Side-chain swaps in a minibinder against isopropylmalate/homocitrate/citramalate synthase

The target is isopropylmalate/homocitrate/citramalate synthase from Cyanophyceae, possibly a single domain of it.

Target sequence: MITKDNFLCPRSRYYGQFTPDNLLFNDNLQEFANRVGYIASLETGGKISPEDSYEQIKALWTKFESASQQLHIAEQTP

Starting binder: MSSSSSEEEKELKKKLERLLEYAKILEEIAREFGDEEFAEKIKSHTKIIREKFGIDFDVKGHHVLLRIFLSRIKSLQ

In silico complex, binder last:
């Protein structure tokens, strides 16, 4: 028996969603990935310290996490 | 035959998989810096996403720059 909150939409509903939150998620993911890759290559090349690189990557994740939570809210969290 | 919107579903799934791969590597990086609080925050957030979208993440070598960065940080320990 399945059941729970998945009754109306077993597993396929979230695959086809095209919402404003998904567009924002896509933009933020692309920016995050680009910036993280750039920062990592600067550290590998000796241009910035590992600690500075980590702090910048952490800030990027925090911004990205906020955008991801909007997607969660649009999926109805209560 | 699949629907015409299946390309959008594939694109979304690829983006979510990429997110989870980045997040897993970043979680490991955070632990190497001793930032356990941030590491747990990343872990909790990605667990919610994985469970909500039914994605079983599997780390691949697609994020070479982050893998190299992680290896360098581990060497400093």
């Amino acid at each position: 028996m399945i059941t729970k909150d998945n009754f109306l939409c077993p597993r396929s509903r979230y695959y086809g969603q095209f919402t404003p939150d998904n567009l924002l998620f896509n933009d933020n993911l692309q920016e995050f990935a680009n910036r993280v890759g750039y920062i990592a290559s600067l550290e590998t090349g000796g241009k910035i310290s590992p600690e500075d690189s980590y702090e910048q990557i952490k800030a990027l994740w925090t911004k990205f996490e906020s955008a991801s939570q909007q997607l969660h809210i649009a999926e109805q969290t209560p | 035959m699949s629907s015409s919107s299946s390309e959008e579903e594939k694109e979304l799934k690829k983006k979510l998989e990429r997110l989870l791969e980045y997040a897993k590597i970043l979680e490991e990086i955070a632990r190497e810096f001793g930032d356990e609080e941030f590491a747990e925050k990343i872990k909790s957030h990605t667990k919610i996403i994985r469970e909500k979208f039914g994605i079983d993440f599997d780390v691949k070598g697609h994020h070479v720059l982050l893998r190299i960065f992680l290896s360098r940080i581990k060497s400093l320990q």

All structures and effects on binding described here are computed, not measured.

Round 1. E9N/F33G changes two residues of the binder's first helix: Glu9, which touches target Gly16, and Phe33, which rests against target Pro50, Glu51 and Tyr54. Predicted affinity is essentially unchanged, and the starting design remains the current lead. Asn9 hydrogen-bonds to the Gly16 backbone, while Gly33 makes no lasting contact. The new bond may offset the lost ring, or neither may matter much.

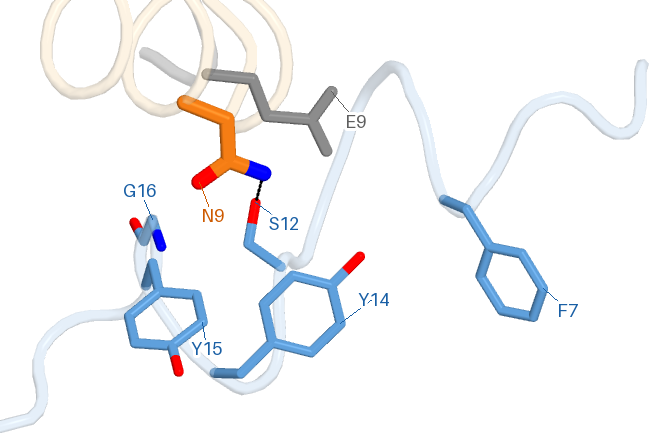
E9N near target Tyr14, Tyr15 and Gly16, with the old binder laid onto the new pose (old side chain gray, new one orange, target residues blue). Only one of the repeated predictions is pictured each time, with dashes for its possible hydrogen bonds; the text follows the consensus of the predictions, so the two can differ.

Round 2. L16I alters a first-helix leucine that lies against target Phe25. The variant ranks better and becomes the current lead. Ile16 keeps the Phe25 contact, and nearby binder Leu12 now reaches target Asn22, although binder Lys15 loses target Leu29. Branching closer to the backbone may suit this hydrophobic spot, but the contacts alone do not explain the gain.

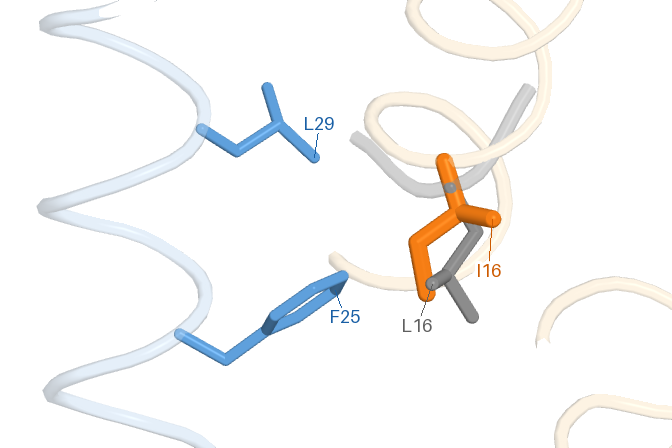
L16I beside target Phe25 and Leu29, with the old binder laid onto the new pose.

Round 3. R72H replaces an arginine in the binder's third helix that touches target Thr44 and forms a salt bridge with target Glu43. The swap is predicted to weaken binding and is dropped. His72 hydrogen-bonds to Glu43, but the salt bridge and the Thr44 contact are gone. A shorter, mostly neutral side chain is probably a poorer partner for the carboxylate.

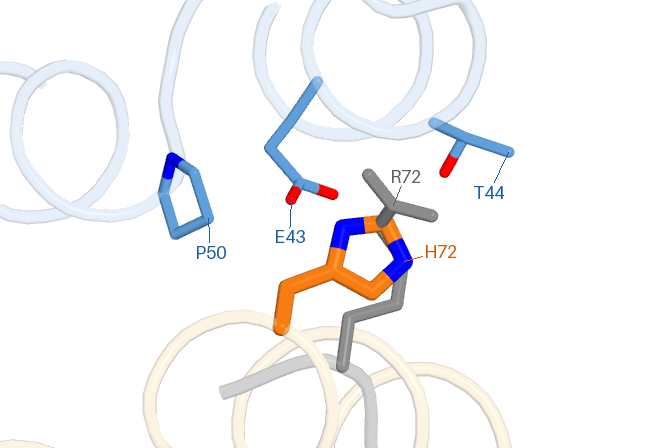
R72H with target Glu43, Thr44 and Pro50.

Round 4. H45F/L66F puts phenylalanine in place of second-helix His45, which contacts target Trp61 and Glu65, and third-helix Leu66, which contacts target Val36. The pair underperforms in silico and is not kept. Phe45 extends to target Phe64, Ser68 and Ala74, and Phe66 still meets Val36. Elsewhere, binder Phe33 loses target Pro50 and binder Asp35 fits less closely against target Tyr54. Either ring might be nudging the helices out of place.

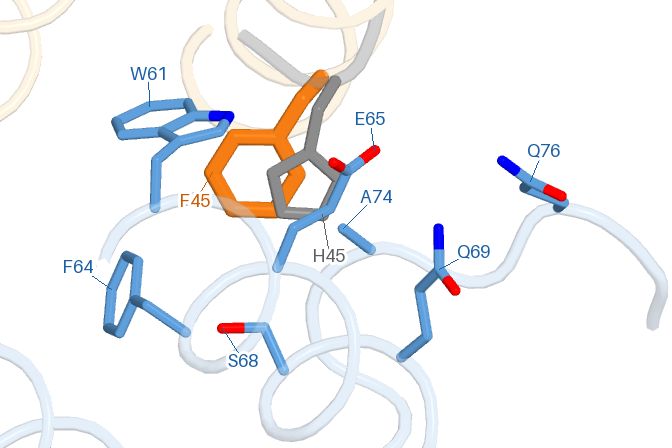
H45F among target Trp61, Phe64, Glu65, Ser68 and Ala74.

Round 5. In L19F/F33M, the outgoing Leu19 sits among target Phe25, Leu29, Trp61 and Phe64, and the outgoing Phe33 covers target Pro50, Glu51 and Tyr54. The variant ranks about level with the current lead, which stays. Phe19 trades Phe25 for target Phe32, and Met33 retains only Tyr54. The hydrophobic patch around binder position 19 appears to have room for a ring, with no net benefit in this pairing.

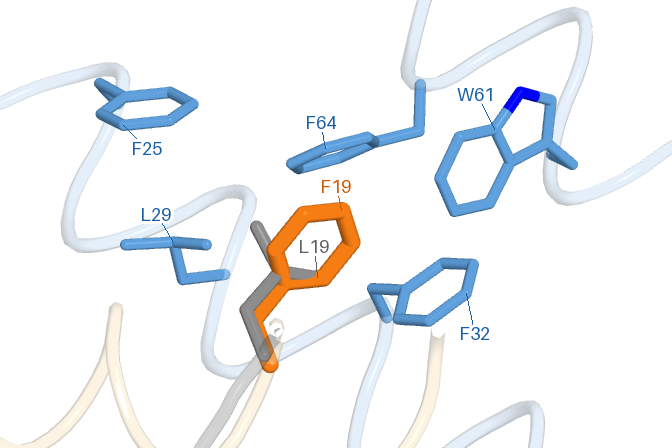
L19F among target Phe25, Leu29, Phe32, Trp61 and Phe64.

Round 6. F38V/F69L shrinks two binder residues. Phe38, in the second helix, contacts target Lys58 and Trp61; Phe69, in the third, contacts target Ala40, Glu43, Ser53 and Ile57. Predicted affinity is higher, and both swaps enter the current lead. Val38 keeps only Lys58, and Leu69 lies against Glu43 and target Pro50. Binder Arg18 gains a hydrogen bond to target Gln30, and binder Leu65 reaches Ala40. Less bulk may let the helices settle more comfortably, though the credit cannot be assigned to either swap.

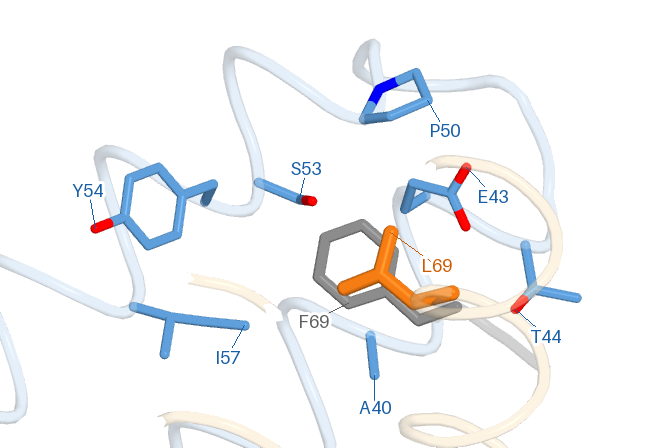
F69L near target Ala40, Glu43, Pro50, Ser53 and Ile57.

Round 7. F53Q/L65F exchanges Phe53, which ends the binder's second helix against target Phe25 and Ile73, and Leu65, which lies over target Ala40 and Ser41. The variant ranks far worse and is discarded. No reliable bound arrangement emerges, so new contacts cannot be read. Glutamine may leave a hydrophobic patch poorly covered, or the new ring may crowd the target helix.

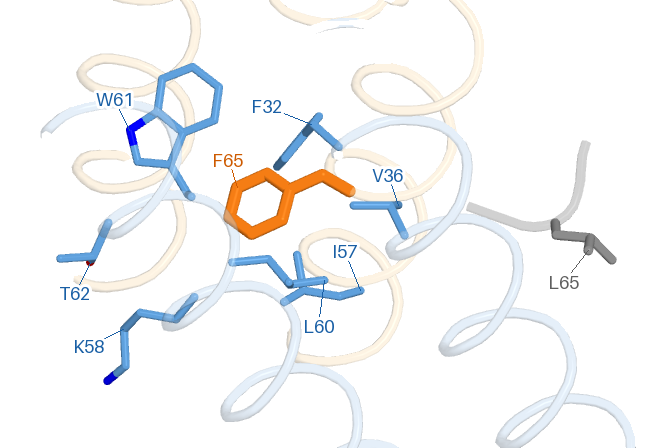
L65F with target Phe32, Val36, Ile57 and Trp61, the variant laid onto the earlier design's pose.

Round 8. Y22E/H45L replaces binder Tyr22, which spans target Phe32, Ala33 and Val36, and binder His45, which meets target Trp61 and Glu65. Together they are predicted to stabilize the complex, and the variant takes over as the current lead. Glu22 touches only Ala33, while Leu45 keeps the histidine's partners and adds target Phe64. Leucine plausibly suits this aromatic surface without the bulk of the phenylalanine in round 4, but neither was tried alone.

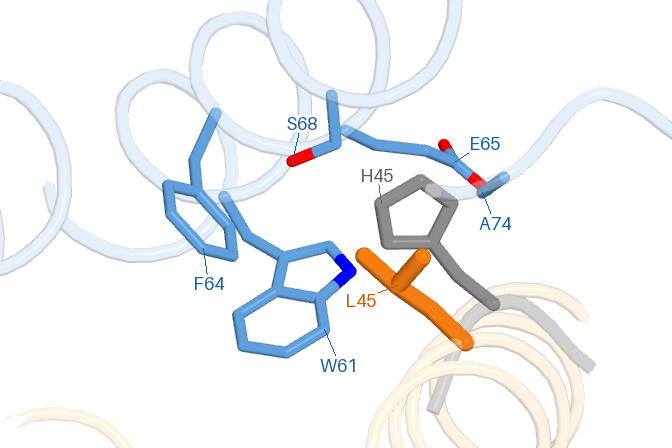
H45L against target Trp61, Phe64 and Glu65.

Round 9. K15I acts on a first-helix lysine that hydrogen-bonds to target Asn26 and runs along target Leu29 and Gln30. Predicted affinity is lower, so Lys15 stays. Ile15 retains Leu29 and Gln30 but loses Asn26 entirely. Lysine probably fits because it offers both a nonpolar stem and a polar tip, and isoleucine can replace only the stem.

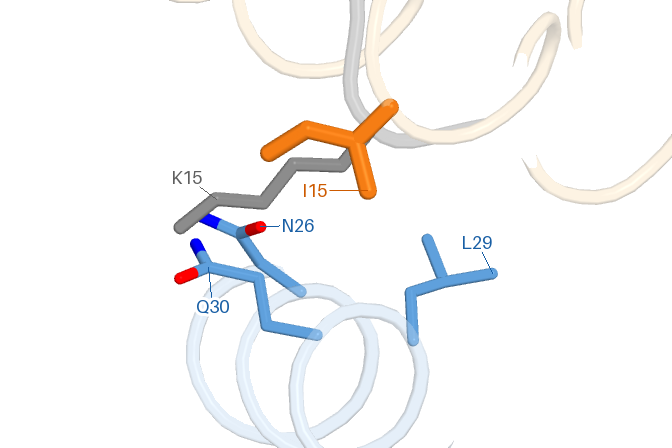
K15I beside target Asn26, Leu29 and Gln30.

Round 10. L69F/R72Y changes two third-helix residues that both contact target Glu43 and Pro50, with Arg72 also supplying the salt bridge to Glu43. The variant underperforms in silico by a wide margin and is set aside. Its placement on the target is too uncertain to interpret. Phe69 was accommodated in earlier designs, so the lost charge or crowding between adjacent rings is a likelier cause than that residue alone.

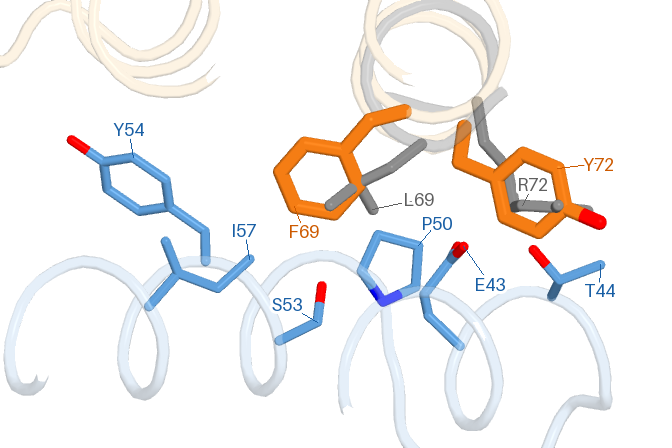
L69F/R72Y near target Glu43, Thr44, Pro50 and Ser53.

Round 11. L65H/R72H introduces histidine for binder Leu65, over target Ala40 and Ser41, and for binder Arg72, the salt-bridge partner of target Glu43. The ranking hardly moves, and the current lead is retained. His65 keeps the leucine's contacts and adds a hydrogen bond to target Thr44, while His72 hydrogen-bonds to Glu43. Since R72H alone was unfavorable in round 3, His65 may be compensating, although the rest of the binder has also changed since then.

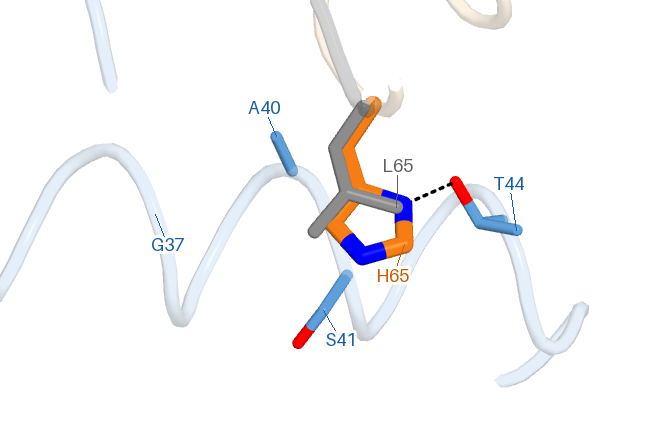
L65H with target Gly37, Ala40, Ser41 and Thr44.

Round 12. L19F/K41S involves binder Leu19, now against target Leu29, Phe32 and Phe64, and second-helix Lys41, which only grazes target Trp61 and Glu65. Predicted binding is about the same, and neither swap is adopted. Phe19 adds a Trp61 contact, and Ser41 hydrogen-bonds to Trp61 and Glu65. However, binder Ala23 and Thr46 both lose touch with Trp61, so gains and losses around this ring may cancel.

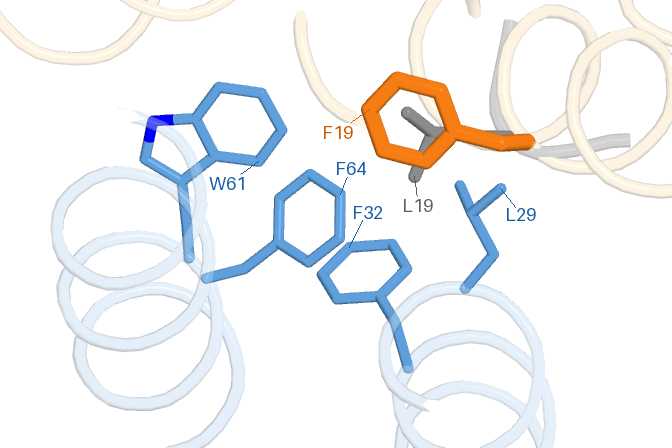
L19F among target Leu29, Phe32, Trp61 and Phe64.

Round 13. S5T/L19I alters binder Ser5, which brushes target Phe18, and binder Leu19, with its contacts to target Leu29, Phe32 and Phe64. The pair is predicted to weaken binding greatly and is rejected. Thr5 has no persistent partner, and Ile19 gives up Phe64 for target Ala33. Binder Lys15 and Leu12 lose target Asn26 and Asn22, respectively. Position 19 is the likelier source, since leucine and phenylalanine both reach Phe64, but the threonine cannot be excluded.

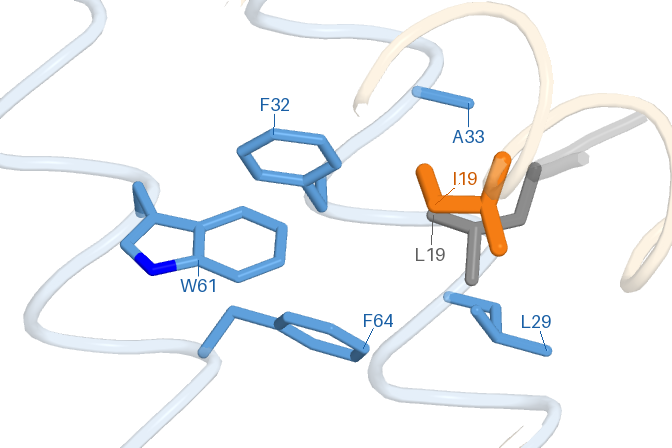
L19I near target Leu29, Phe32, Ala33 and Phe64.

Round 14. E8A/A23I swaps two first-helix residues: Glu8, which contacts target Phe18, and Ala23, which faces target Trp61. Predicted affinity is much lower, and the current lead stands. Ala8 no longer holds Phe18. Ile23 still touches Trp61, but the binder shifts, and its Leu12 and Lys15 come away from target Asn22 and Asn26. The larger side chain may be levering the helix out of position.

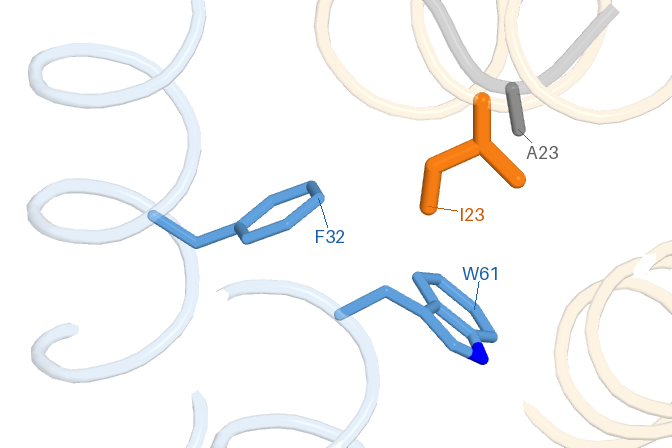
A23I next to target Phe32 and Trp61.

Round 15. K41S now appears alone, replacing the binder lysine that lightly touches target Trp61 and Glu65. It ranks worse and is not carried forward. Ser41 again hydrogen-bonds to both, but binder Leu12, Arg18 and Ala23 lose target Asn22, Ala33 and Trp61, respectively. The new bonds apparently do not repay the lost packing and the missing positive charge near Glu65. This suggests that Phe19 offset a cost in round 12.

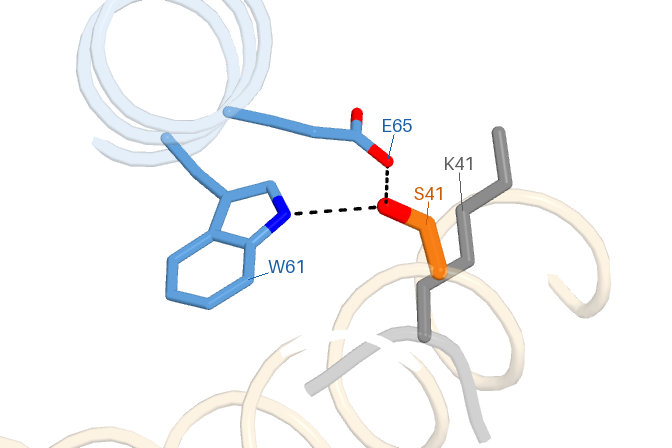
K41S with target Trp61 and Glu65.

Round 16. A23V adds two methyl groups to the binder alanine facing target Trp61. The swap is predicted to destabilize the complex severely, and Ala23 stays. Val23 makes no stable target contact, the binder shifts, and the contacts with target Asn22 and Asn26 disappear as in round 14. This single swap supports the inference that the site has no room for a branched side chain.

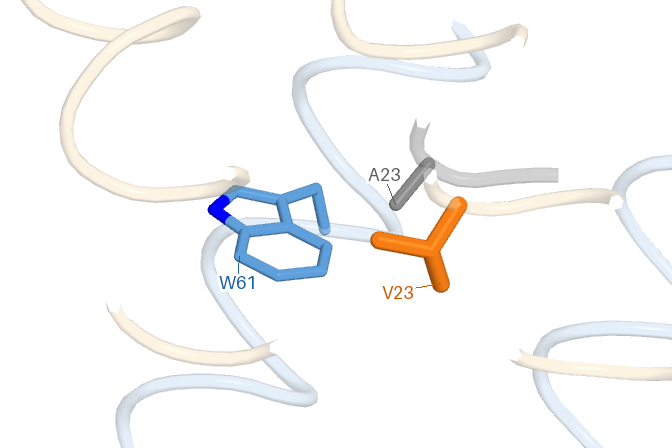
A23V beside target Trp61.

Round 17. L26K/L66E puts charges at two binder leucines: Leu26, against target Phe32 and Ile57, and Leu66, against target Val36. The variant ranks far below the current lead and is dropped. No dependable binding geometry is found. Burying a charge against these nonpolar residues is probably costly, and either swap could be responsible.

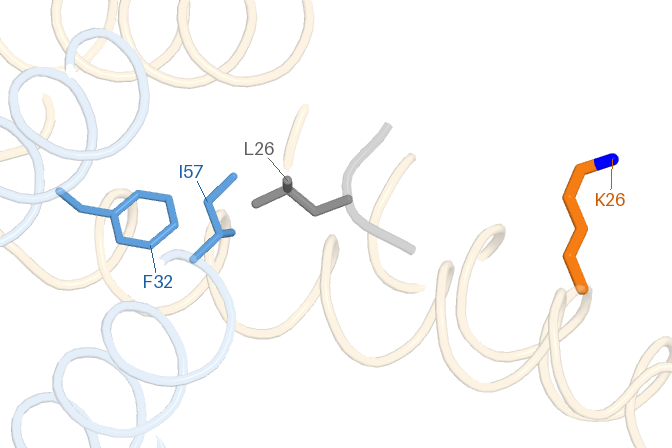
L26K near target Phe32 and Ile57, the variant laid onto the earlier design's pose.

Round 18. L66I replaces the binder leucine on target Val36 with its isomer. Predicted affinity falls sharply, and Leu66 is kept. The bound arrangement again becomes uncertain, leaving no contacts to explain the drop. Along with the phenylalanine and glutamate variants, this suggests that the position depends on leucine's shape as well as its hydrophobicity, perhaps partly for the binder's own fold.

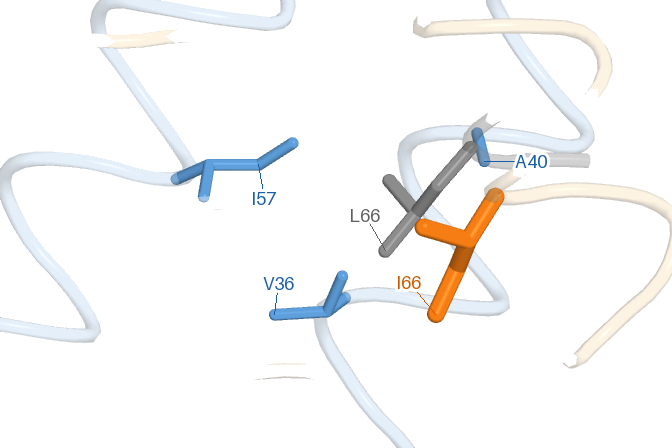
L66I with target Val36, Ala40 and Ile57.

The best design overall is the lead from round 8, carrying L16I/Y22E/F38V/H45L/F69L. It ranks far better than the starting design, and its interface is predicted with confidence.

Final binder: MSSSSSEEEKELKKKIERLLEEAKILEEIAREFGDEEVAEKIKSLTKIIREKFGIDFDVKGHHVLLRILLSRIKSLQ

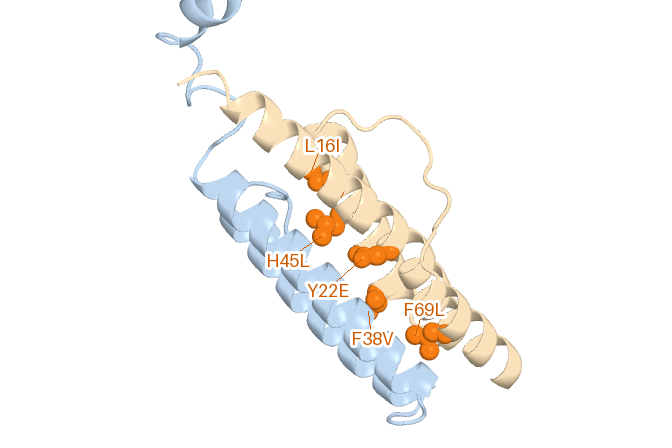
The whole final complex, with the target pale blue, the binder pale orange and side chains that differ from the start as orange spheres.

The predictions favor a binder that covers the target's hydrophobic helical surface with closely fitting, mostly aliphatic side chains. Binder Ile16, Leu19, Leu26, Leu45, Ile49 and Phe53 meet the patch formed by target Phe25, Leu29, Phe32, Ile57, Trp61 and Phe64. Position 23 should stay as small as alanine opposite Trp61, and position 66 should remain leucine against Val36. Position 19 appears to accept phenylalanine as well as leucine, and the smaller Val38 and Leu69 are favored as a pair.

At the polar edges, the predictions favor long, positively charged binder residues: Lys15 for target Asn26, Arg72 for target Glu43, and Lys41 near target Glu65. Binder Asp35 also pairs with target Tyr54 and Lys58, although it was never varied.

The clearest things to avoid are valine at binder position 23 and isoleucine at 66. Evidence from paired swaps also argues against isoleucine at 19 or 23, charges at 26 and 66, adjacent rings at 69 and 72, and combining Gln53 with Phe65. Extra contacts or hydrogen bonds do not reliably raise predicted affinity when they disturb the fit elsewhere.